# An antibody Fv against a DinB-like protein from Sporosarcina

The surface this antibody covers on its target, a DinB-like domain-containing protein from Sporosarcina, is assembled from helices, short strands and loops. The helices present charged, aliphatic and histidine side chains, the strands contribute isoleucines, and the loops add proline, glycine and threonine. All structures and binding effects described here are computed rather than measured.

Target sequence: MGALQQFSMARGYTLGLVKRVDEQVWDAQPEGFSNTIRWNVGHIYSLTEDLLNRAMNDYPVDKLEWAEFFAPGTSPSTWPSTPPAKEELFAAMKDQGKRISQLTEQQLVHQLSTPISIGKFITMETAEEVLQFLTWHEGMHAGLIDGLLKVNK

Starting antibody: VH: QVQLQQPGAELVKPGASVKMSCKASGYDFTRSLLTWVKQRPGQGLEWIGDIYVGPGVTNYNEKFKSKATLTVDTSSSTAYMQLRSLTSEDSAVYYCARNAYGLPGGFYALGYWGQGTSVTVSS VL: DIVLTQSPVSLAVSLGQRATISCRASESNNFDYVNDMYWYQQKPGQAPKLLIYRTNKLASGIPARFSGSGSRTDFTLTIHPVEADDVATYYCQQNDGNVVTFGGGTKLEIK

Predicted complex (target, then binder):
Amino acid sequence: MGALQQFSMARGYTLGLVKRVDEQVWDAQPEGFSNTIRWNVGHIYSLTEDLLNRAMNDYPVDKLEWAEFFAPGTSPSTWPSTPPAKEELFAAMKDQGKRISQLTEQQLVHQLSTPISIGKFITMETAEEVLQFLTWHEGMHAGLIDGLLKVNK
Amino acid sequence: QVQLQQPGAELVKPGASVKMSCKASGYDFTRSLLTWVKQRPGQGLEWIGDIYVGPGVTNYNEKFKSKATLTVDTSSSTAYMQLRSLTSEDSAVYYCARNAYGLPGGFYALGYWGQGTSVTVSS
Amino acid sequence: DIVLTQSPVSLAVSLGQRATISCRASESNNFDYVNDMYWYQQKPGQAPKLLIYRTNKLASGIPARFSGSGSRTDFTLTIHPVEADDVATYYCQQNDGNVVTFGGGTKLEIK
């Protein structure tokens, strides 16, 4: 219901930012930052795939190999090889948004067999609650992307 | 098939060093996180450290930071662990293990294990 | 470091019955926003083998009679029905993004 609309708004904002990032800025890592725009975009994508896969047995996980670049605990310094291209990341983000927009109300109210706990702050018991967390998570990282973009002007 | 080959046994003297190998095959060696684990006879598993093979970035258990050095040779697809200043406390089986990055959410799981190198420190 | 306490240290279970192994973490893990637990089986003279990843997902080739559950600090490995092939020591493991720790192990025997 409202969760899908909020997620779509967050994804639209992220895509708008990413579309405007010049190639030379994607991998800039100013002092004080632990990562880059490329990492933040990949991280949004990979965590969204991971948590939705936990929330729904039939969620099709795409780009499994990207976890080695973008899973929590990774950074540009741990990258094993050339990371995904900007165009590849942008296309994947659009595709993910499309797949998520097709989730049904029945899928969203589904009770998780194993609740997902985030620190001591929240325990998520439905796919809808996971999607609400992912919306917040994307907003946080989109803020970091915007900050990185502004600092590298 | 993913395989991690380790030598079966090493007999070494107190105070010496030993360098043991973990030869990988069946996958792109540079795209893995390799972990080293100690197990003394009749005891549990203890994490020594890990290495991101591609960039060569290491992370050590503080307990082993002065004892162990992890390296890789990508041309031979081989990881190494060197233990220095050996004592009887270092007598153990040492395993190398690779992450299960091919599984959804499996990046930090130790999905593939070598058979272990049994190190015996004796005079 | 996060200490993992397994209980019981050992148990004996009749064939066909349920074995339940507990793993308790000393504190909640904030890594990856989600607390995960991994489980390994080690038979005598062999390397450990991954059973469960992401708290409740079976590793490849692991039979459905193994299951994992839990969240935050309390996790459980369940074997039902127990078979003779399950005689082994079982370890839980966590990764907090920096330090990896294992539980002390639980030895399963057949009655």
């Amino acid at each position: 219901m409202g969760a899908l609309q909020q997620f779509s708004m967050a994804r639209g904002y992220t895509l708008g930012l990413v579309k405007r990032v010049d190639e030379q800025v994607w991998d800039a890592q100013p002092e004080g930052f632990s990562n880059t725009i490329r990492w933040n975009v990949g991280h949004i994508y990979s965590l969204t795939e991971d948590l939705l896969n936990r929330a729904m047995n039939d969620y099709p996980v795409d780009k499994l190999e990207w976890a080695e670049f973008f899973a929590p605990g990774t950074s540009p310094s741990t990258w094993p090889s050339t990371p995904p291209a900007k165009e590849e990341l942008f296309a994947a983000m659009k595709d993910q948004g499309k797949r998520i927009s097709q989730l049904t109300e029945q899928q969203l109210v589904h009770q998780l067999s194993t609740p997902i706990s985030i620190g001591k702050f929240i325990t998520m018991e439905t796919a809808e609650e996971v999607l609400q967390f992912l919306t917040w998570h994307e907003g946080m990282h989109a803020g970091l992307i915007d900050g990185l973009l502004k600092v590298n002007k | 098939q993913v395989q991690l080959q380790q030598p079966g046994a090493e007999l070494v003297k107190p105070g010496a060093s030993v360098k043991m190998s973990c030869k990988a095959s069946g996958y792109d060696f540079t795209r893995s996180l390799l972990t080293w684990v100690k197990q003394r006879p009749g005891q549990g598993l203890e994490w020594i450290g890990d290495i991101y093979v591609g960039p060569g970035v290491t992370n050590y258990n503080e307990k082993f930071k002065s004892k162990a050095t992890l390296t890789v040779d990508t041309s031979s697809s081989t990881a190494y662990m060197q233990l220095r200043s050996l004592t009887s406390e270092d007598s153990a089986v040492y395993y190398c293990a690779r992450n299960a990055y091919g599984l959804p959410g499996g990046f930090y799981a130790l999905g593939y294990w070598g058979q272990g190198t049994s190190v015996t420190v004796s005079s | 470091d996060i200490v993992l306490t397994q209980s019981p240290v050992s148990l004996a279970v009749s064939l066909g019955q349920r074995a339940t192994i507990s793993c308790r973490a000393s504190e909640s893990n904030n890594f990856d926003y989600v607390n995960d637990m991994y489980w390994y089986q080690q038979k005598p003279g062999q390397a450990p083998k991954l059973l469960i990843y992401r708290t409740n997902k079976l590793a490849s080739g692991i039979p459905a009679r193994f299951s994992g559950s839990g969240s935050r600090t309390d996790f459980t490995l369940t074997i039902h029905p127990v078979e003779a092939d399950d005689v082994a020591t079982y370890y839980c493991q966590q990764n907090d993004g920096n330090v990896v720790t294992f539980g002390g192990g639980t030895k399963l025997e057949i009655k």

Residues are numbered sequentially along each chain, not by an antibody numbering scheme. In the starting model, the heavy chain lies along the target from Leu64 to Trp79, while the light chain meets target Asp50, Asn53, Arg54 and the segment from Thr114 to Lys120. Each trial mutates the parent, meaning the best design so far, and is compared with it.

Trial 1. Light-chain D36N/T55S alters Asp36 in CDR-L1, which forms a salt bridge with target Arg54, and Thr55 in CDR-L2, which only grazes target Thr114. Binding is evaluated for the pair, which is predicted to hurt it severely, and the parent stays. The variant cannot be placed on the target with confidence. Asparagine keeps the shape of aspartate but lacks its charge, so loss of the salt bridge is a plausible cause, although the serine may contribute.

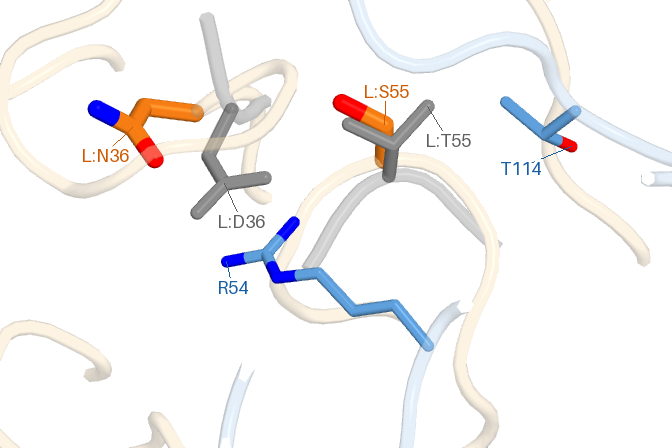
Light-chain D36N/T55S is superposed on the parent's pose near target Arg54 and Thr114, with old side chains in gray, new ones in orange and target residues in blue. The close-ups each come from a single predicted structure, whose polar contacts are dashed; the text counts only contacts that most of the models share.

Trial 2. Light-chain F31Y/T55A adds a hydroxyl to Phe31 in CDR-L1, which has no consistent target contact, and shortens Thr55 at the edge of target Thr114. With these mutations, the binder is predicted to hold the target far less firmly, and neither is kept. No reliable binding pose emerges. The parent's sparse contacts at these positions do not explain so large an effect.

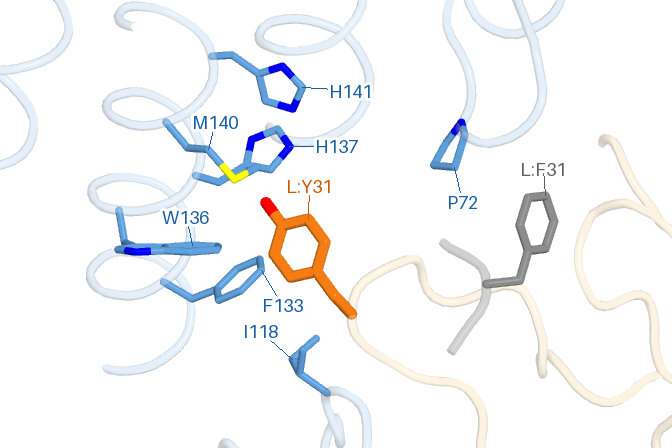
Light-chain F31Y is superposed on the parent's pose near target Ile118, Phe133, Trp136 and Met140.

Trial 3. Heavy-chain Y52E replaces a CDR-H2 ring that rests on target Thr78, while light-chain D36N again neutralizes the partner of target Arg54. With both introduced, the predicted affinity falls steeply, and the parent is retained. The position of the variant on the target is uncertain. Glutamate is probably a poor substitute for an aromatic packing surface, but D36N has now appeared in two severe losses and could account for the result itself.

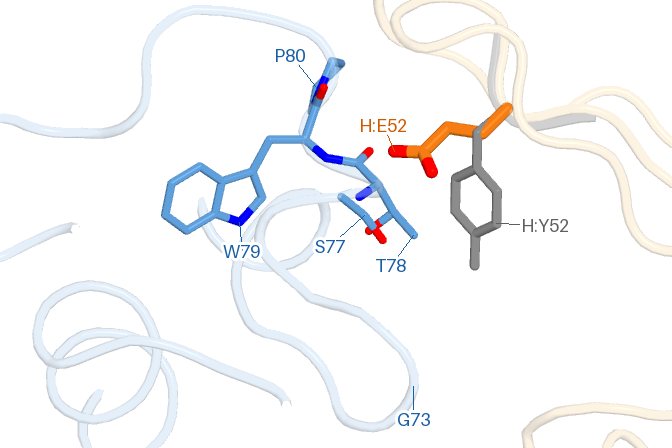
Heavy-chain Y52E is superposed on the parent's pose beside target Ser77, Thr78 and Trp79.

Trial 4. Light-chain N56S shortens a CDR-L2 residue that hydrogen-bonds to target Thr114. In the prediction, this mutation helps binding, and the variant becomes the parent. Serine preserves the hydrogen bond, and new light-chain packing appears: Thr55 on target Thr114, Phe31 on target Phe121, and Tyr33 on target Gly73. The shorter polar side chain may let the light chain settle closer without giving up its bond.

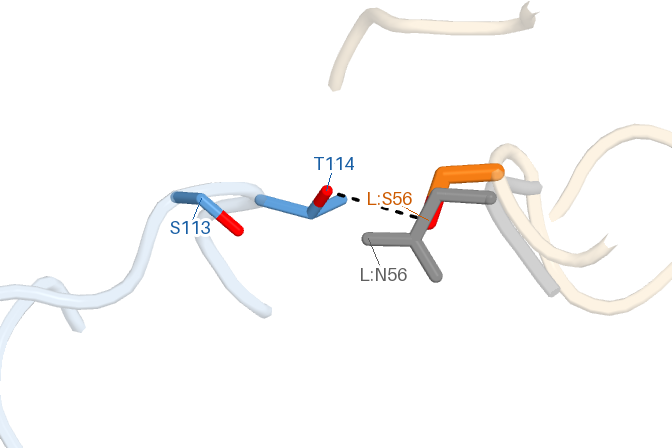
Light-chain N56S is shown with target Ser113 and Thr114.

Trial 5. Heavy-chain Y52W enlarges the ring on target Thr78. It is paired with light-chain Y33Q, which replaces a CDR-L1 tyrosine that lies against target Pro72 and Gly73 and hydrogen-bonds to the glycine backbone. The binder is predicted to hold the target more firmly, and both mutations are carried forward. Trp52 spans target Thr74 and Thr78, whereas Gln33 keeps only the contact with Pro72. Light-chain Glu27, Ser28 and Asn29 make new contacts with target Lys120, by packing or hydrogen bonding. Some contacts lapse, including those of heavy-chain Phe107 with target Thr74 and light-chain Ser28 with target Gly119. The broader indole and a resettled CDR-L1 could each be responsible.

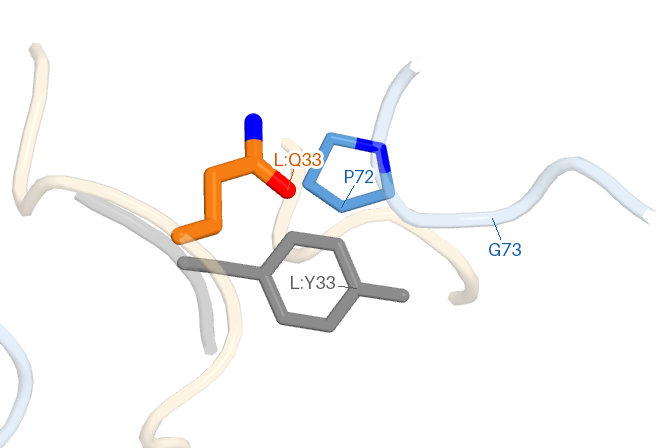
Light-chain Y33Q is shown with target Pro72 and Gly73.

Trial 6. Heavy-chain Y101K changes a CDR-H3 residue that just brushes target Glu68, and light-chain F31V shrinks the side chain now lying on target Phe121. With these introduced, the computed affinity rises, and the variant becomes the parent. Lys101 remains marginal to Glu68, with no salt bridge. Val31 packs against target Phe121, Trp136 and Met140, and its neighbor Asp32 gains packing on target His43 and a hydrogen bond to His141. Light-chain Asn30 loses a backbone bond to target Gly119. A compact branched residue may enter this hydrophobic patch more readily than a ring, though the lysine's share in the gain is unresolved.

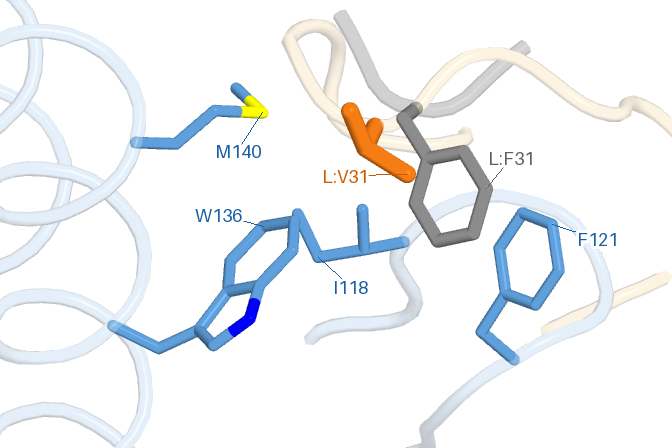
Light-chain F31V is shown with target Ile118, Phe121, Trp136 and Met140.

Trial 7. Heavy-chain G106A adds a methyl group at a CDR-H3 position with no lasting target contact. The mutation neither helps nor hurts predicted binding, and it is not adopted. Alanine also stays clear of the target. Elsewhere in the heavy chain, Leu103 gains packing on target Asp50 and Asn53, and Pro55 on target Trp79, while Pro104 leaves target Leu64. The loop seems to exchange contacts of similar worth.

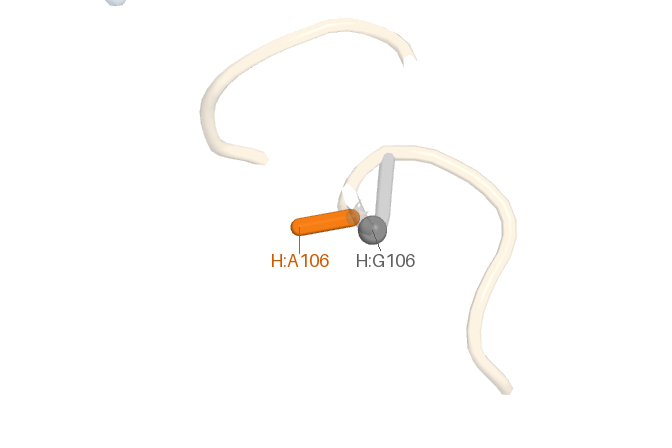
Heavy-chain G106A is shown, with no target residue near enough to be drawn.

Trial 8. Heavy-chain W52I removes the indole from target Thr74 and Thr78, and light-chain D32S shortens a CDR-L1 aspartate that hydrogen-bonds to target His43, His137 and His141. With this pair, the modelled binder holds the target much less firmly, and the parent stands. No dependable pose is found. Serine has neither the reach nor the charge of a carboxylate, and isoleucine offers no flat face, so either mutation could be costly.

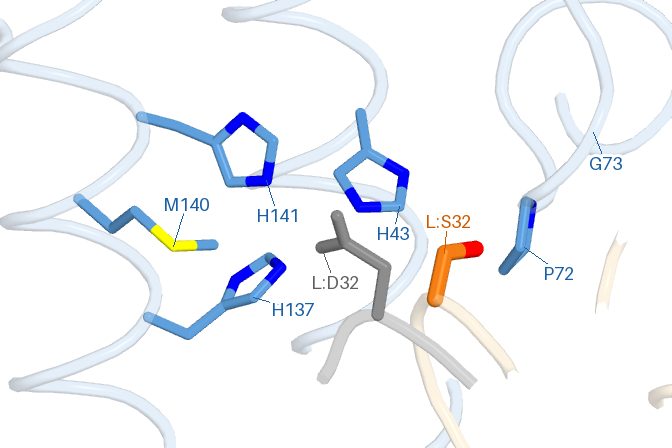
Light-chain D32S is superposed on the parent's pose near target His43, His137 and His141.

Trial 9. Light-chain R54Y/S56L alters two CDR-L2 residues. The binder's Arg54 hydrogen-bonds to target Asn53 and packs against the target's own Arg54 despite their like charges, while Ser56 hydrogen-bonds to target Thr114. With both mutations introduced, the predicted affinity drops sharply, and both are discarded. Tyrosine and leucine still pack on target Arg54 and Thr114, respectively, but neither keeps its predecessor's hydrogen bond. Light-chain Thr55 also loses its packing on target Thr114. Relieving the charge repulsion apparently does not repay the lost polar contacts.

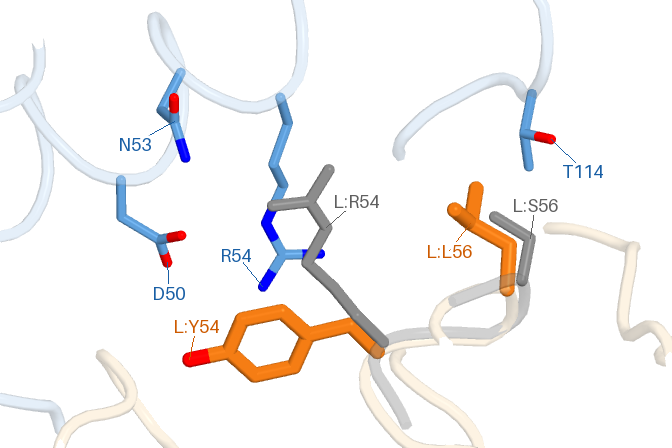
Light-chain R54Y/S56L is shown with target Asp50, Asn53, Arg54 and Thr114.

Trial 10. Heavy-chain G105Y puts a ring on a CDR-H3 glycine that skims target Asp50 and Arg54, and light-chain V31L lengthens the residue on target Phe121, Trp136 and Met140. The pair leaves predicted binding essentially unchanged, so the parent remains. Tyr105 packs widely, on target Leu47, Asp50, Leu51, Arg54 and Pro72, and makes a backbone hydrogen bond to Asp50. However, Leu31 loses target Met140, light-chain Asp32 stops packing on target His43, and light-chain Val34 stops packing on target Arg54. Gains around CDR-H3 may be offset by a poorer fit of CDR-L1.

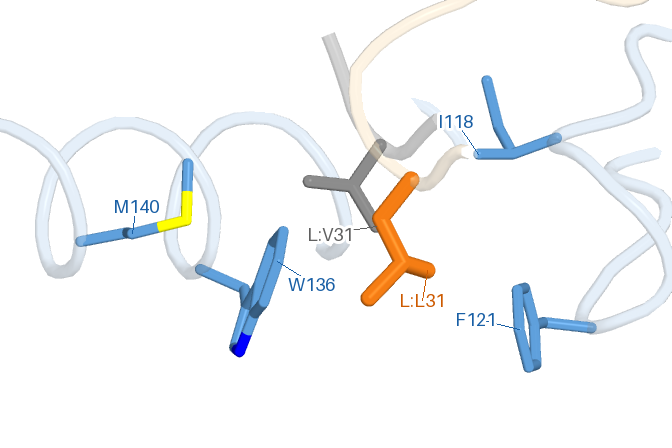
Light-chain V31L is shown with target Ile118, Phe121, Trp136 and Met140.

Trial 11. Light-chain V34R replaces a CDR-L1 valine seated against target Arg54, Ile116 and Ile118. With this mutation, the binder is expected to hold the target far less firmly, and valine is kept. The variant has no well-defined pose. Because no other residue changes, the loss can be assigned to this position. The site probably needs valine's small, branched, nonpolar shape, whereas arginine brings bulk and a positive charge beside another arginine.

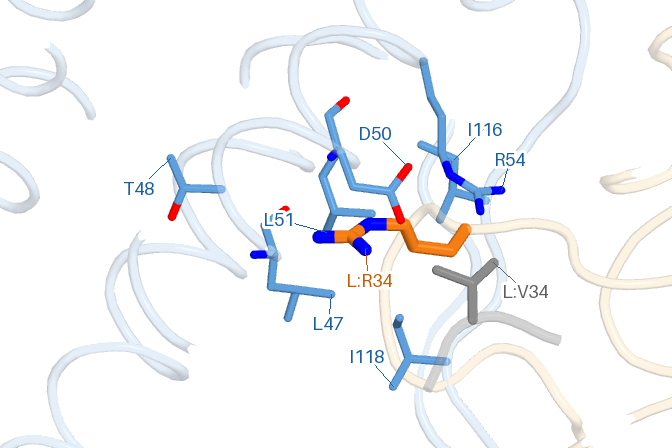
Light-chain V34R is superposed on the parent's pose near target Leu51, Arg54, Ile116 and Ile118.

Trial 12. Light-chain D32N/G97W neutralizes the aspartate bonded to target His43, His137 and His141, and enlarges a CDR-L3 glycine at the fringe of target Pro72 and Gly73. With these introduced, the computed affinity falls greatly, and the parent is unchanged. The complex cannot be modelled with confidence. Together with trial 8, this suggests that the histidines favor a carboxylate, but a tryptophan crowding the target loop is also a credible cause.

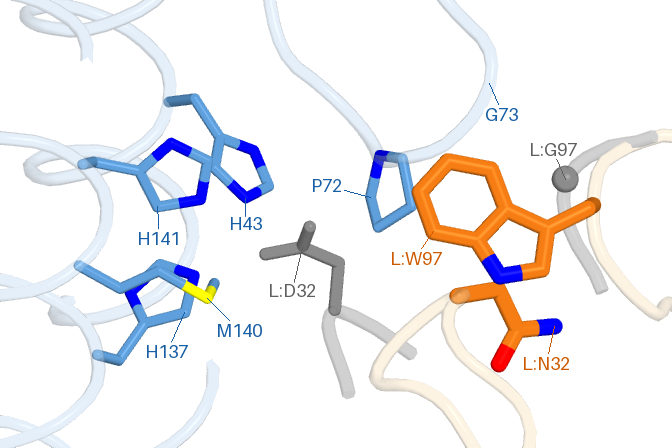
Light-chain D32N/G97W is superposed on the parent's pose near target His43, Pro72, Gly73, His137 and His141.

Trial 13. Light-chain E27W/V34E changes Glu27, which lies against target Lys120, and Val34, which rests on target Arg54, Ile116 and Ile118. The combination is predicted to hurt binding badly and is set aside. No trustworthy pose results. Although glutamate could in principle pair with target Arg54, burying its charge against isoleucines is likely to be expensive. Removing the acid beside target Lys120 may add to the loss.

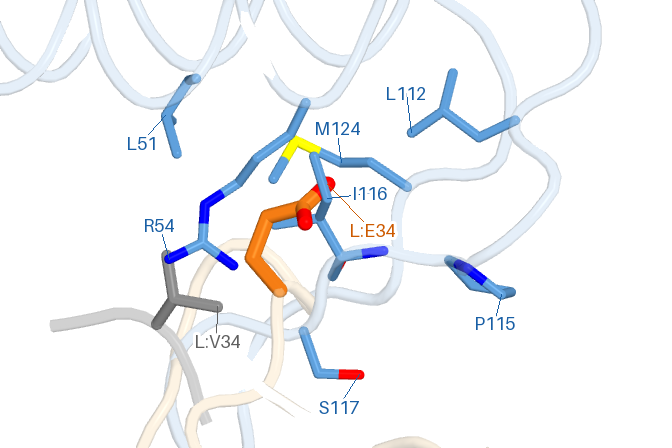
Light-chain V34E is superposed on the parent's pose near target Leu51, Arg54 and Ile116.

Trial 14. Heavy-chain T30N exchanges a CDR-H1 residue that makes only glancing contact with target Pro80. The binder is predicted to hold the target about as firmly as before, and the parent is kept. Asparagine is equally peripheral, which probably explains why one small polar residue serves as well as the other.

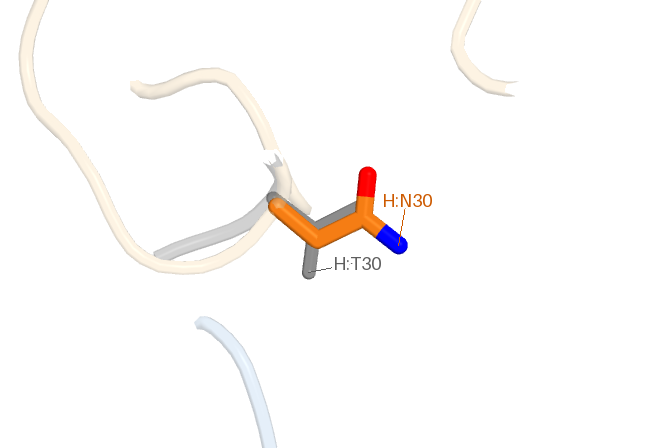
Heavy-chain T30N is shown, with no target residue within drawing range.

Trial 15. Light-chain N29D/V34P alters Asn29, which hydrogen-bonds to target Lys120, and the valine on target Arg54, Ile116 and Ile118. With both introduced, the modelled affinity falls a long way, and neither is retained. Asp29 loses the lysine despite its complementary charge and only skirts target Phe121. Pro34 packs on target Leu51, Arg54 and Ile118 but misses Ile116, and light-chain Thr55 and Ser56 lose their hold on target Thr114. Proline is small and nonpolar, but its constrained backbone may distort the loop.

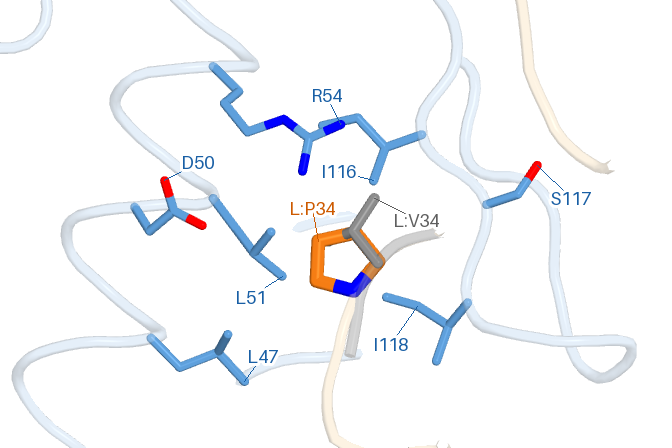
Light-chain V34P is shown with target Leu51, Arg54, Ile116 and Ile118.

Trial 16. Heavy-chain W52Y restores tyrosine where the indole covers target Thr74 and Thr78, and light-chain V31L again extends the residue on target Phe121, Trp136 and Met140. The pair is predicted to hurt binding markedly, so the parent stays. Tyr52 retains only Thr78 and Leu31 only Phe121, while light-chain Glu27, Ser28 and Asn29 lose contacts with target Lys120. A new salt bridge from heavy-chain Lys101 to target Glu68 does not compensate. Since V31L was tolerated alongside G105Y, the smaller ring may matter here, or Tyr105 may have masked the leucine's cost.

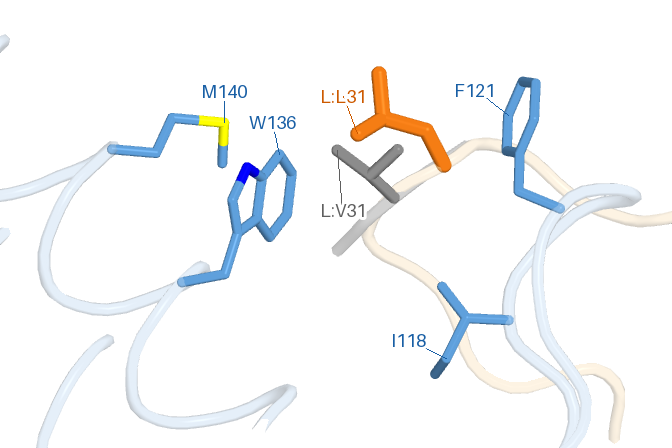
Light-chain V31L is shown beside target Ile118, Phe121, Trp136 and Met140.

Trial 17. Heavy-chain K101Y restores tyrosine at the margin of target Glu68, and light-chain V34H places an imidazole where valine meets target Arg54, Ile116 and Ile118. With these mutations, the binder is predicted to hold the target much less firmly, and the parent is retained. Its pose cannot be established with confidence. Earlier parents accommodated Tyr101, so the bulkier, more polar residue at position 34 is the likelier cause.

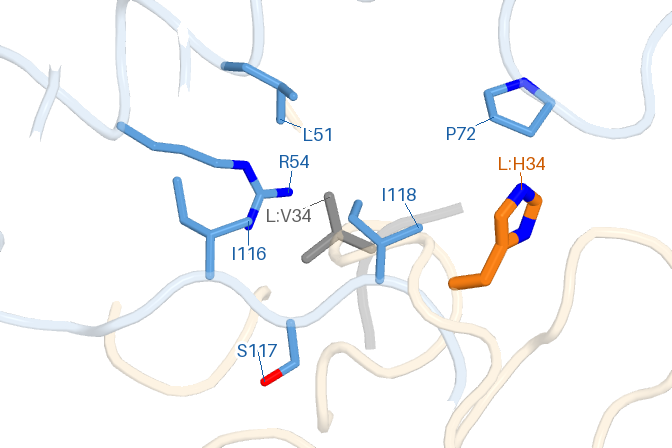
Light-chain V34H is superposed on the parent's pose near target Leu51, Arg54, Ile116 and Ile118.

The best design overall is the one from trial 6, carrying heavy-chain Y52W/Y101K and light-chain F31V/Y33Q/N56S. Its interface is modelled with confidence, and its predicted binding is far better than that of the starting antibody.

Final antibody: VH: QVQLQQPGAELVKPGASVKMSCKASGYDFTRSLLTWVKQRPGQGLEWIGDIWVGPGVTNYNEKFKSKATLTVDTSSSTAYMQLRSLTSEDSAVYYCARNAKGLPGGFYALGYWGQGTSVTVSS VL: DIVLTQSPVSLAVSLGQRATISCRASESNNVDQVNDMYWYQQKPGQAPKLLIYRTSKLASGIPARFSGSGSRTDFTLTIHPVEADDVATYYCQQNDGNVVTFGGGTKLEIK

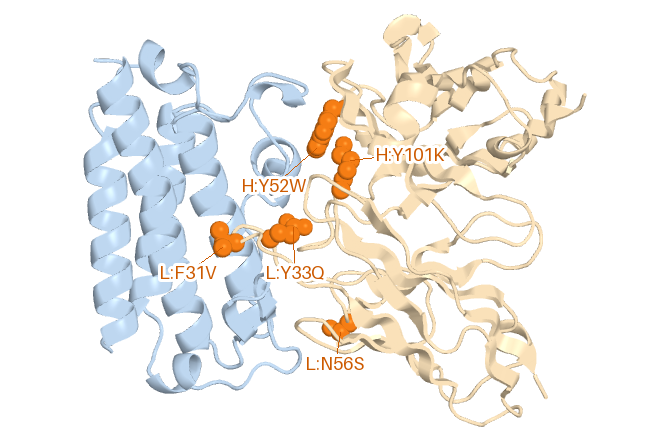
The final complex is shown with the target in pale blue, the binder in pale orange and the side chains that differ from the start as orange spheres.

Against this target, the predictions favor a CDR-L1 that combines compact hydrophobic residues with well-placed acids. Light-chain Val31 suits the patch of target Phe121, Trp136 and Met140, and Val34 suits target Ile116 and Ile118. Light-chain Asp32 serves the histidine cluster and Asp36 pairs with target Arg54, although neither was tested alone. Polar residues secure the surroundings: light-chain Glu27 to Asn29 at target Lys120, light-chain Arg54 at target Asn53, and a short hydrogen-bonding side chain at light-chain 56 for target Thr114.

In the heavy chain, the predictions favor a broad aromatic residue at position 52 over target Thr74 and Thr78, supported by Arg31 and Phe107 at target Glu68 and Tyr108 at target Pro72. Small changes at heavy-chain 30 and 106 make little difference. They argue against charge, bulk or proline at light-chain 34, against neutralizing the CDR-L1 aspartates at 32 and 36, and against trading CDR-L2 hydrogen bonds for packing alone.